# Mutational analysis of a minibinder against a Pseudoalteromonas UPF0033 protein

A helical tryptophan, with a broad indole ring that can both pack against side chains and donate a hydrogen bond, was the most distinctive residue of the site examined here. The target was a UPF0033 domain-containing protein from Pseudoalteromonas, possibly represented by a single domain, and the binder was an 88-residue miniprotein.

Target sequence: MSLFKTKNEEPKVIDLRGYQCPQLFVQFKWQLKSMCVGRIRFIYSDAQDISDVKRYLCGHSYHHACLNEGTFNYIEVHVTDV

Starting binder sequence: SSSSVSKAIAAEIKELKAFTEAAGKAVQEGKMNLPEVKKAFKEAGLDEGKEKAEKVAEIAKKVGNKKLAREAEDLAEDYDDAIKVVNS

The predicted pose of the binder on its target:
Amino acid sequence: MSLFKTKNEEPKVIDLRGYQCPQLFVQFKWQLKSMCVGRIRFIYSDAQDISDVKRYLCGHSYHHACLNEGTFNYIEVHVTDV
Amino acid sequence: SSSSVSKAIAAEIKELKAFTEAAGKAVQEGKMNLPEVKKAFKEAGLDEGKEKAEKVAEIAKKVGNKKLAREAEDLAEDYDDAIKVVNS
């Protein structure tokens, strides 16, 4: 495949829509921590309270973006090797 | 000596980490919703593991090993997360 850019287009997708607290946050955190390097997307619904998720990402300086496409919400986190 | 102490706490961190990795895998696979799995992790000593991680963090701070102290603190948080799930 491409020698200069490789697998940046394959984010891991985790669907959080089946979880409630505390399992929602714990599932998010442990899936995120299992990443070595790459992009991971967490799908959530408007009915879920993700304030702890956002607080964790900001508090640990994770590069992330929150995207809303109609009724489809996700947070994409870019895990880098520091 | 502090070098010997750092080696001992690194070994303890490794053991505690192996346990939390098993709990993390159970969470990731959705198995922590199963009552028998919750019971098994509770009986394996989650509370004791959290307490050990906190003690290791304190010892690491006393010997000036900031890296191990941070690792042990993160580990204590992972145990706390698991405790919350099994008690939910």

All structures and binding effects below were predicted by computation, and none was measured in an experiment. Each trial was made from, and compared with, the best design so far, termed the baseline. Mutations always refer to the binder, and target residues are identified as such.

## 1. Asp78Ala/Ser88Ala

Alanine replaced binder Asp78 in helix 4 and Ser88 at the C-terminus. Neither had assignable contacts, because the starting design could not be placed reliably on the target. The predicted effect was negative, and the baseline was kept. The variant also lacked a dependable pose, leaving the decline unexplained.

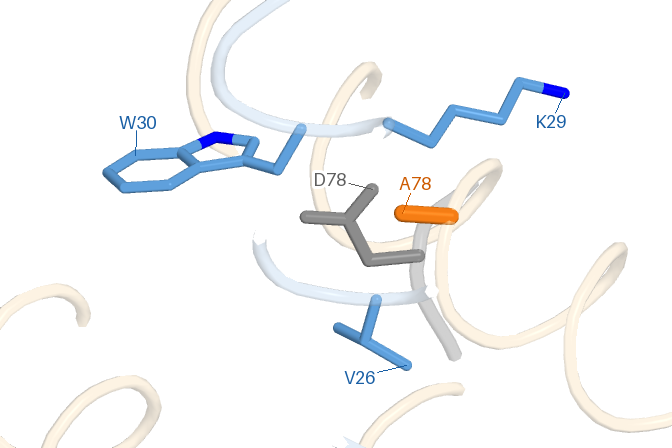
Asp78Ala near target Val26, Lys29 and Trp30, with the old binder laid onto the new pose, the old side chain gray, the new one orange and target residues blue. Each close-up shows one of several predicted models, with close polar atoms joined by dashes; the description keeps to bonds found in a majority of the models.

## 2. Lys84Phe

Binder Lys84 in helix 4, which had no defined partner, was exchanged for an aromatic residue. The variant was inferior by the score and was discarded. Its placement remained uncertain, so the added hydrophobic surface was not enough to define an interface.

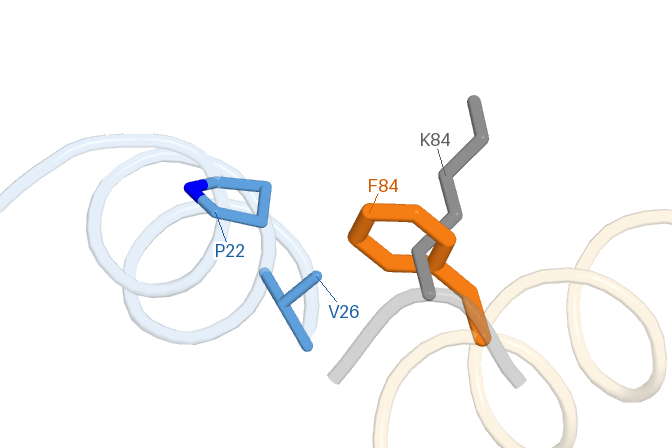
Lys84Phe with target Pro22 and Val26.

## 3. Val27Ile

This mutation added a methylene group to binder Val27 in helix 1, whose contacts were likewise unknown. Predicted binding was essentially unchanged, and the starting design remained the baseline. No reliable binding mode emerged with isoleucine.

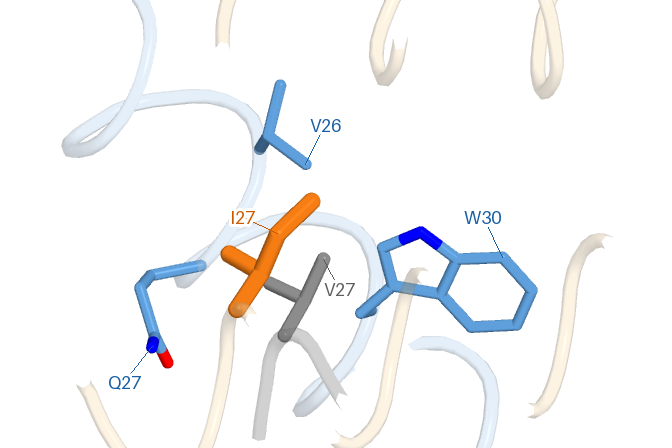
Val27Ile beside target Val26, Gln27 and Trp30.

## 4. Ala23Met/Asn33Asp/Lys84Leu

The binder was altered at Ala23 in helix 1, Asn33 in a loop and Lys84 in helix 4, none of which had established contacts. The combination was predicted to be damaging and was dropped. With the pose still unresolved, no structural cause could be identified.

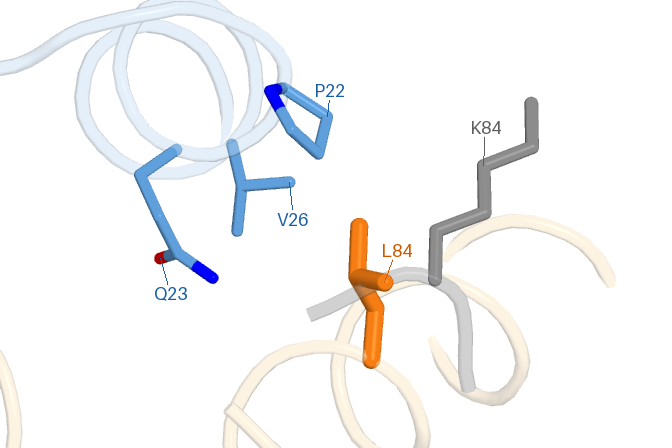
Lys84Leu with target Pro22, Gln23 and Val26.

## 5. Gln28His/Ala82Leu/Val85Leu

Histidine replaced binder Gln28 in helix 1, and leucines replaced Ala82 and Val85 in helix 4, all previously without known partners. Predicted binding was stronger, and the variant became the baseline.

A confident pose now appeared. Binder His28 packed against target Trp30 and Gln31, hydrogen bonding to the latter through both backbone and side chain. Binder Leu82 met target Trp30, while binder Leu85 lay against target Gln23 and Val26. Larger nonpolar side chains plausibly helped helix 4 cover this patch, although no mutation could be credited individually.

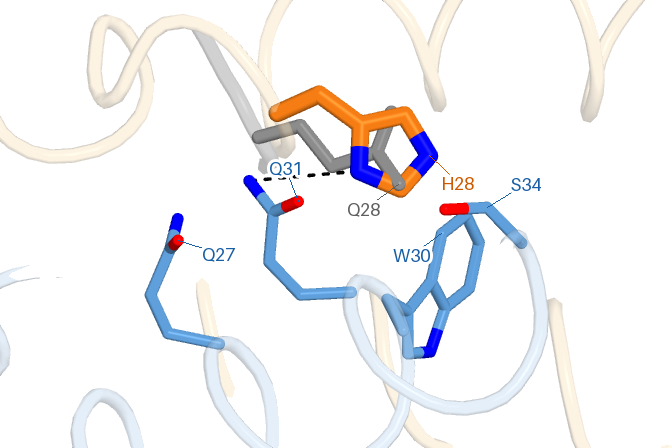
Gln28His among target Gln27, Trp30, Gln31 and Ser34.

## 6. Asp81Ile

Isoleucine was substituted for binder Asp81 in helix 4. The aspartate had formed a salt bridge with target Lys29, accepted a hydrogen bond from target Trp30 and rested against target Val26 and Trp30. The variant was expected to be a weaker binder and was set aside. It could no longer be positioned reliably, probably because a hydrocarbon side chain cannot supply the carboxylate's polar interactions.

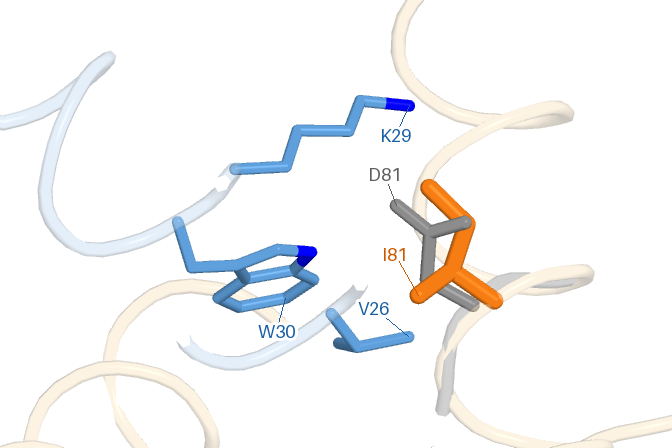
Asp81Ile near target Val26, Lys29 and Trp30, with the variant laid onto the earlier design's pose.

## 7. Thr20Val/Leu85Val

Valine replaced both binder Thr20, which grazed target Trp30 from helix 1, and binder Leu85, which contacted target Gln23 and Val26. The predicted effect was positive, and both mutations were carried forward.

Binder Val20 had no persistent contact, whereas the restored Val85 packed against target Pro22, Gln23 and Val26. Binder Leu82 reached target Val26, and binder His28 traded packing with target Gln31 for a hydrogen bond to target Gln27. The backbone bond from binder Val27 to target Gln27 was lost. The shorter residue at position 85 may have seated helix 4 better, but its effect was not separated from that of Thr20Val.

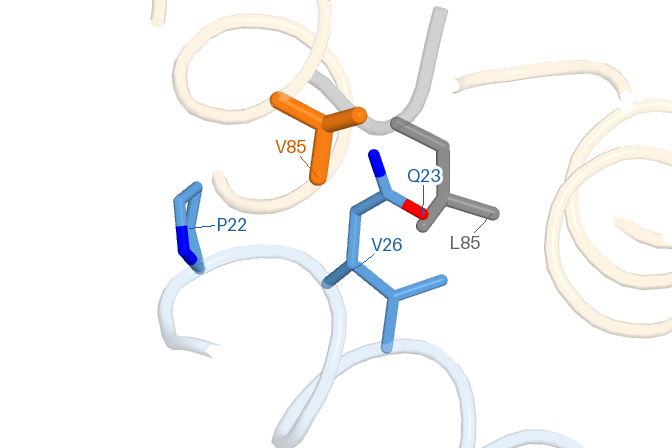
Leu85Val with target Pro22, Gln23 and Val26.

## 8. Glu21Trp/Asn33Tyr/Val85Met

Bulkier residues replaced binder Glu21 in helix 1, Asn33 and Val85. These had, respectively, brushed target Trp30, hydrogen bonded to target Gln23 and covered target Pro22, Gln23 and Val26. Predicted binding was much weaker, so the baseline stood. The variant had no well-defined pose. Crowding or loss of the asparagine's hydrogen bond could have contributed.

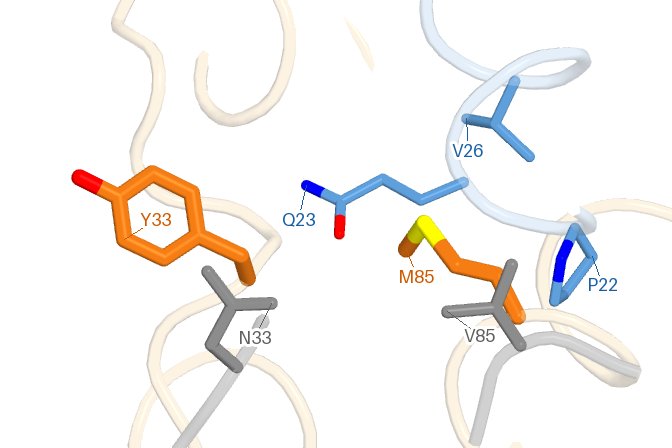
Val85Met and Asn33Tyr near target Pro22, Gln23 and Val26.

## 9. His28Gln/Lys31Leu/Leu82Ala

Binder positions 28 and 82 reverted to their starting residues, and loop residue Lys31 became leucine. The histidine had engaged target Gln27 and Trp30, binder Leu82 had touched target Val26, and the lysine had no stable partner. This design was inferior by the score and was not retained.

Binder Gln28 packed against target Trp30 and Gln31, with hydrogen bonds to target Gln31 and Ser34, but binder Leu31 and Ala82 made no lasting contact. Binder Asp78 gained packing with target Trp30, and binder Asp81 shifted from target Phe25 to Val26. Binder Asn33 and Asp74 lost their polar links to target Gln23 and Lys33, respectively. Removal of nonpolar bulk at position 82 was a plausible cause, though not isolated here.

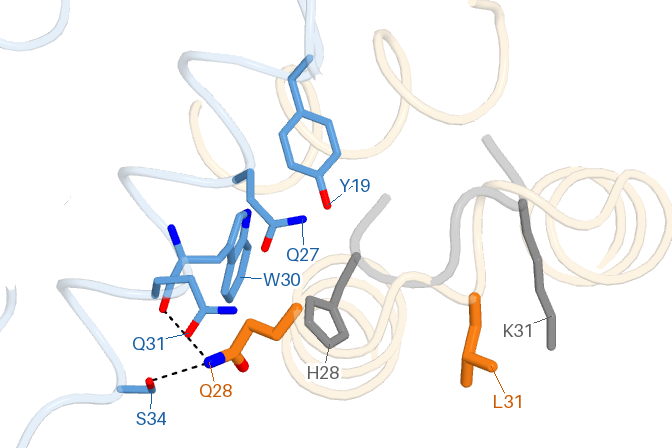
His28Gln and Lys31Leu with target Tyr19, Gln27, Trp30, Gln31 and Ser34.

## 10. Val27Ile

Isoleucine was introduced at binder Val27, which now sat against target Tyr19, Gln23, Val26 and Gln27. The mutation was predicted to be damaging, and valine stayed. Binder Ile27 contacted target Val26, Gln27 and Trp30 and made a backbone hydrogen bond to that glutamine. These gains apparently did not offset its move away from target Tyr19 and Gln23.

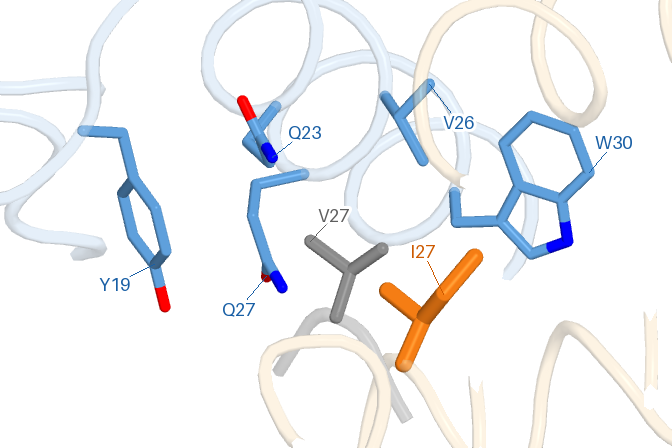
Val27Ile among target Tyr19, Gln23, Val26, Gln27 and Trp30.

## 11. Gly24Val/Asp74Tyr

Valine replaced binder Gly24, a helix 1 residue in marginal contact with target Val26, Gln27 and Trp30. Tyrosine replaced binder Asp74, which formed a salt bridge from helix 4 to target Lys33. The predicted effect was strongly negative, and both were rejected. The binding mode became uncertain. A branched side chain may have been too large at position 24, although the lost charge or added ring at position 74 could also have been responsible.

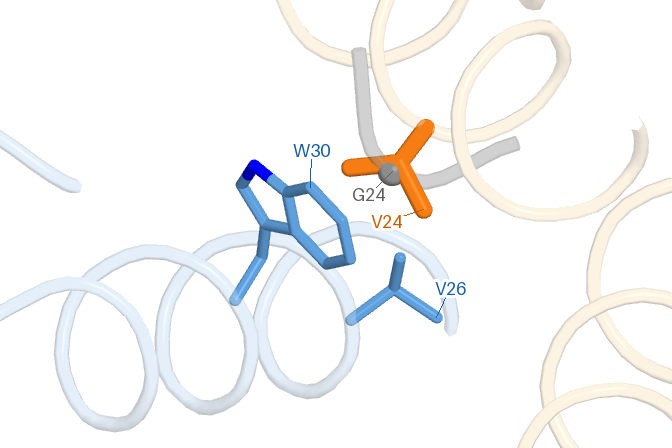
Gly24Val beside target Val26 and Trp30.

## 12. His28Gln

Binder His28, which hydrogen bonded to target Gln27 and leaned on target Trp30, was returned to glutamine on its own. The result was superior by the score and became the baseline.

Binder Gln28 packed against target Gln27 and Trp30. Binder Glu21 took over from Asp74 as a salt-bridge partner of target Lys33, binder Val27 regained its backbone bond to target Gln27, and binder Asp78 met target Trp30. The flexible amide may have let both helices settle more favorably. Because trial 9 began from the same baseline, its decline pointed to Lys31Leu, Leu82Ala or both.

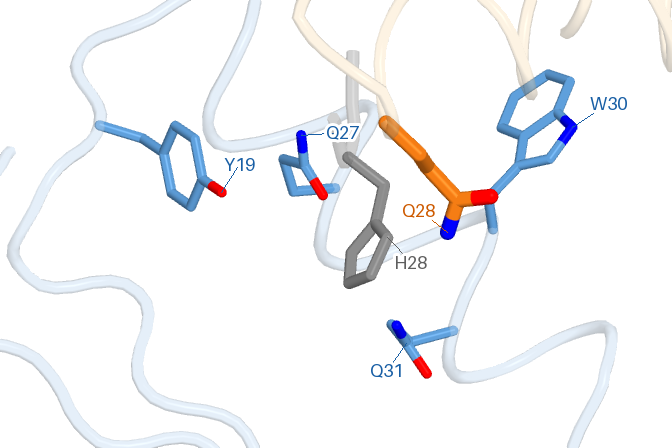
His28Gln with target Tyr19, Gln27, Trp30 and Gln31.

## 13. Val27Ile

In the Gln28 background, isoleucine replaced binder Val27, which touched target Val26 and bonded through its backbone to target Gln27. Predicted binding was weaker, and the baseline was unchanged.

Binder Ile27 packed against target Val26, Gln27 and Trp30, and binder Val20, Gln28 and Asp81 gained interactions with that tryptophan. However, binder Glu21 lost its hydrogen bond to target Trp30 and its salt bridge with target Lys33, and binder Leu82 left target Val26. The extra bulk seemed to displace more useful interactions than it created.

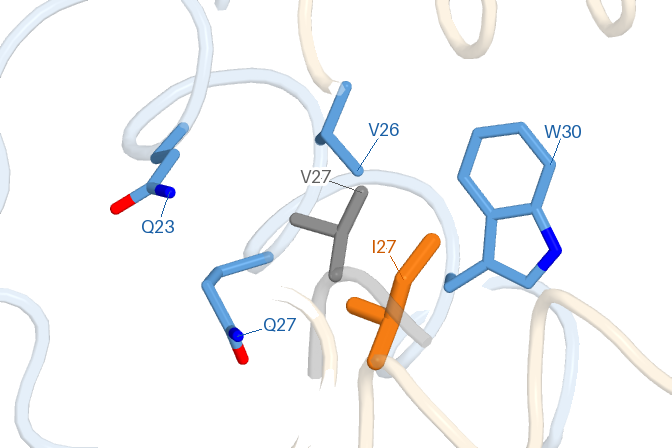
Val27Ile near target Gln23, Val26, Gln27 and Trp30.

## 14. Leu82Asn

Binder Leu82, lying against target Val26 and Trp30, was exchanged for a polar residue of similar size. The variant was expected to be a far weaker binder, and leucine was kept. Binder Asn82 only skimmed target Val26. Binder Glu21 lost its links to target Trp30 and Lys33, and binder Val27 lost its bond to target Gln27. This single mutation suggested that hydrophobic packing at position 82 supported the wider interface, consistent with trials 5 and 9.

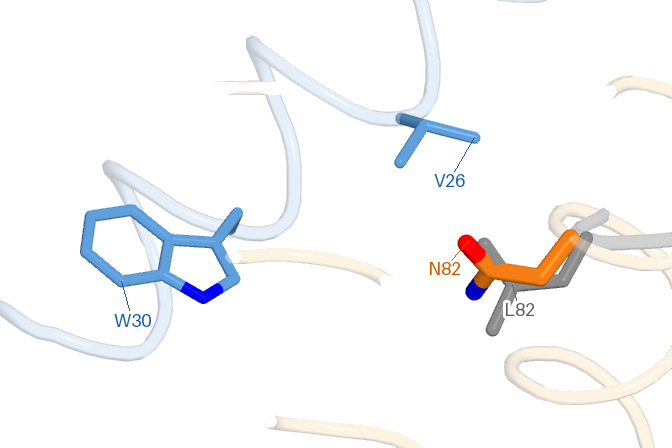
Leu82Asn with target Val26 and Trp30.

## 15. Val20Ala/Glu77Gln

Binder Val20, which lightly touched target Trp30, was shortened, and binder Glu77, on helix 4 at the fringe of target Lys29 and His60, was neutralized. The pair was predicted to be tolerated, with no clear gain, and was not adopted. The alanine and glutamine remained marginal to target Trp30 and Lys29, respectively. Binder Glu21 lost its bonds to target Trp30 and Lys33, and binder Leu82 parted from target Val26. The contacts did not explain the neutral result, which cautioned against blaming those same losses alone in trial 13.

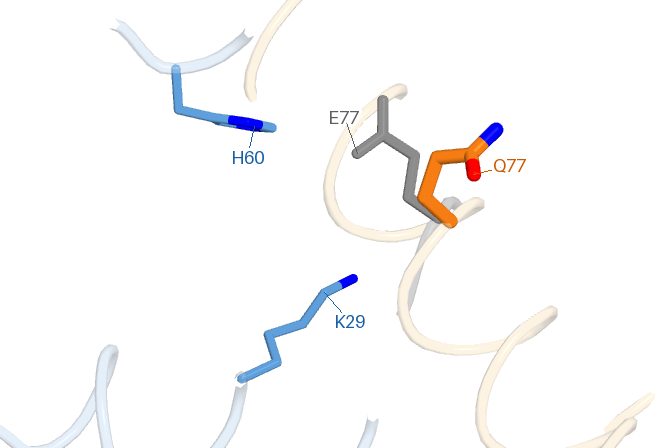
Glu77Gln beside target Lys29 and His60.

## 16. Gly24Ala

A methyl group was added at binder Gly24, which had made only slight contact with target Trp30. The mutation was predicted to be advantageous and entered the baseline. Binder Ala24 packed against the tryptophan, while binder Gln28 ceased to do so. Alanine probably filled a small gap beside the indole, and it also favors a helix more than glycine or the valine of trial 11.

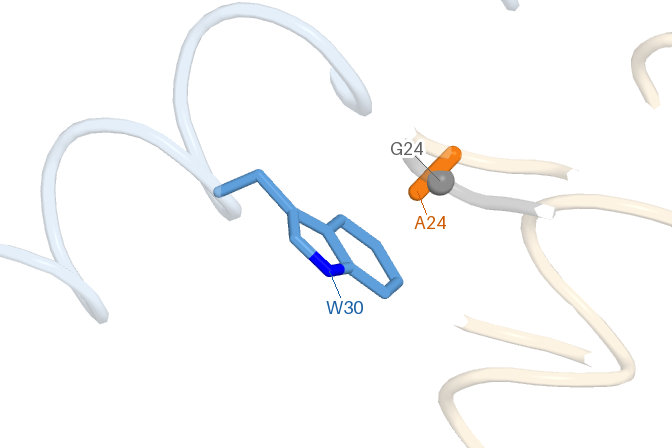
Gly24Ala with target Trp30.

## 17. Gln28Tyr/Lys84Trp

Aromatic residues replaced binder Gln28, now loosely adjacent to target Gln27, Trp30 and Gln31, and binder Lys84, which rested on target Pro22. The design was markedly inferior by the score and was discarded.

Binder Tyr28 made packing contact and a backbone hydrogen bond with target Gln27, and binder Trp84 covered target Cys21 and Pro22. Meanwhile, target Trp30 lost its interactions with binder Glu21, Asp78 and Leu82. One or both rings may have tilted the binder away from the center of the site.

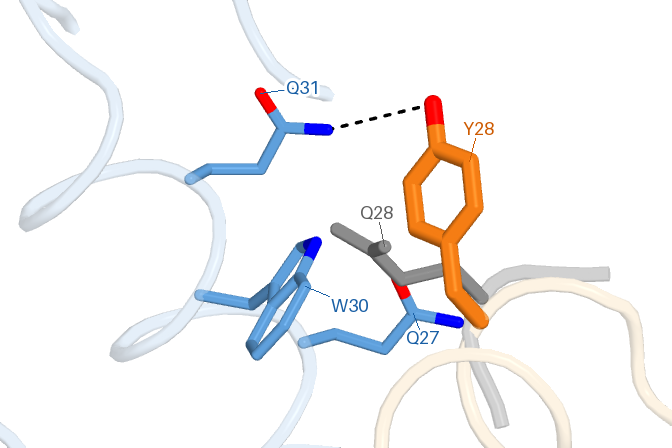
Gln28Tyr near target Gln27, Trp30 and Gln31.

## 18. Val27Ile

With binder Ala24 in place, isoleucine replaced Val27, which packed against target Gln23, Val26 and Gln27 and held a backbone bond to the last. The predicted effect was strongly negative, and valine was retained.

Binder Ile27 contacted target Tyr19, Gln23 and Val26. Binder Ala24 gained a backbone bond to target Gln27, and binder Asp74 paired with target Lys33, but binder Glu21, Asp78 and Leu82 lost their hold on target Trp30. Isoleucine's contacts varied between backgrounds, yet it was unfavorable in every well-placed baseline tested, suggesting little spare room at this position.

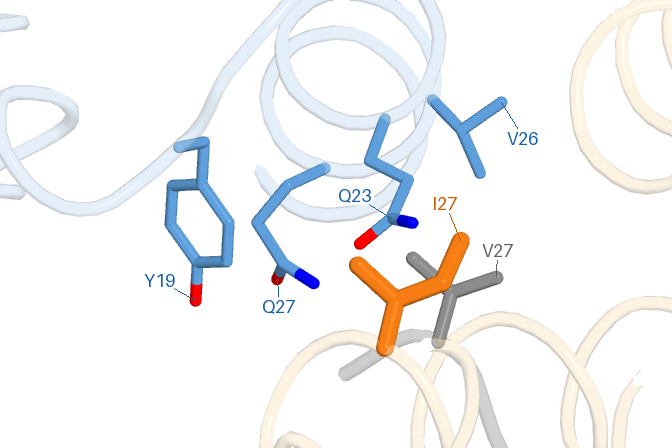
Val27Ile with target Tyr19, Gln23, Val26 and Gln27.

## Final design and interface preferences

The best design came from trial 16 and carried Thr20Val/Gly24Ala/Ala82Leu, positions 28 and 85 having reverted. Its interface was modelled with confidence, and its predicted binding was far stronger than that of the starting design.

Final binder sequence: SSSSVSKAIAAEIKELKAFVEAAAKAVQEGKMNLPEVKKAFKEAGLDEGKEKAEKVAEIAKKVGNKKLAREAEDLAEDYDDLIKVVNS

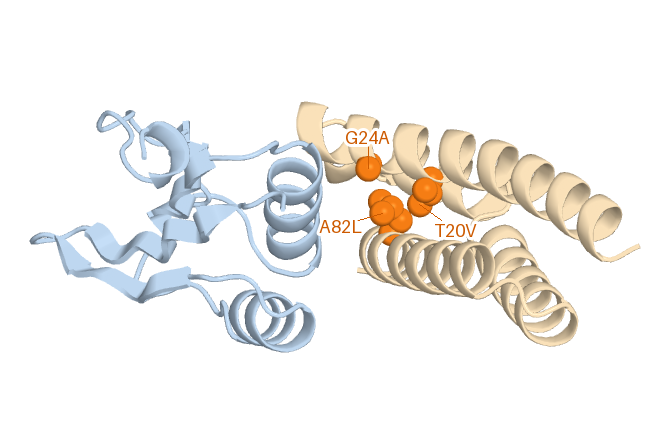
The whole final complex, with the target pale blue, the binder pale orange and side chains that differ from the start as orange spheres.

The predictions favored compact nonpolar packing around target Trp30, supplied by a small alanine at binder position 24 and a leucine at 82. Valine suited binder position 27, against target Gln23, Val26 and Gln27, and position 85, against target Pro22 and Gln23. Binder Lys84 and Ser88 also lay on that proline, and glutamine was preferred to histidine at position 28.

Around this patch, the favored design met the target's lysines with acidic side chains. Binder Asp81 paired with target Lys29 and packed against target Phe25, binder Glu21 bonded to target Lys33 and Trp30, and binder Asp78 bridged both lysines while touching the indole. Binder Asn33 added a hydrogen bond to target Gln23. Of these polar residues, only Asp81 was tested alone.

The predictions disfavored a polar residue at binder position 82, a hydrophobic one at 81 and even slight enlargement at 27. Combinations placing aromatic residues at 21, 28, 33, 74 or 84 also fared poorly. Overall, they favored a close fit to the target's tryptophan, bordered by complementary charges, over added bulk at the edges.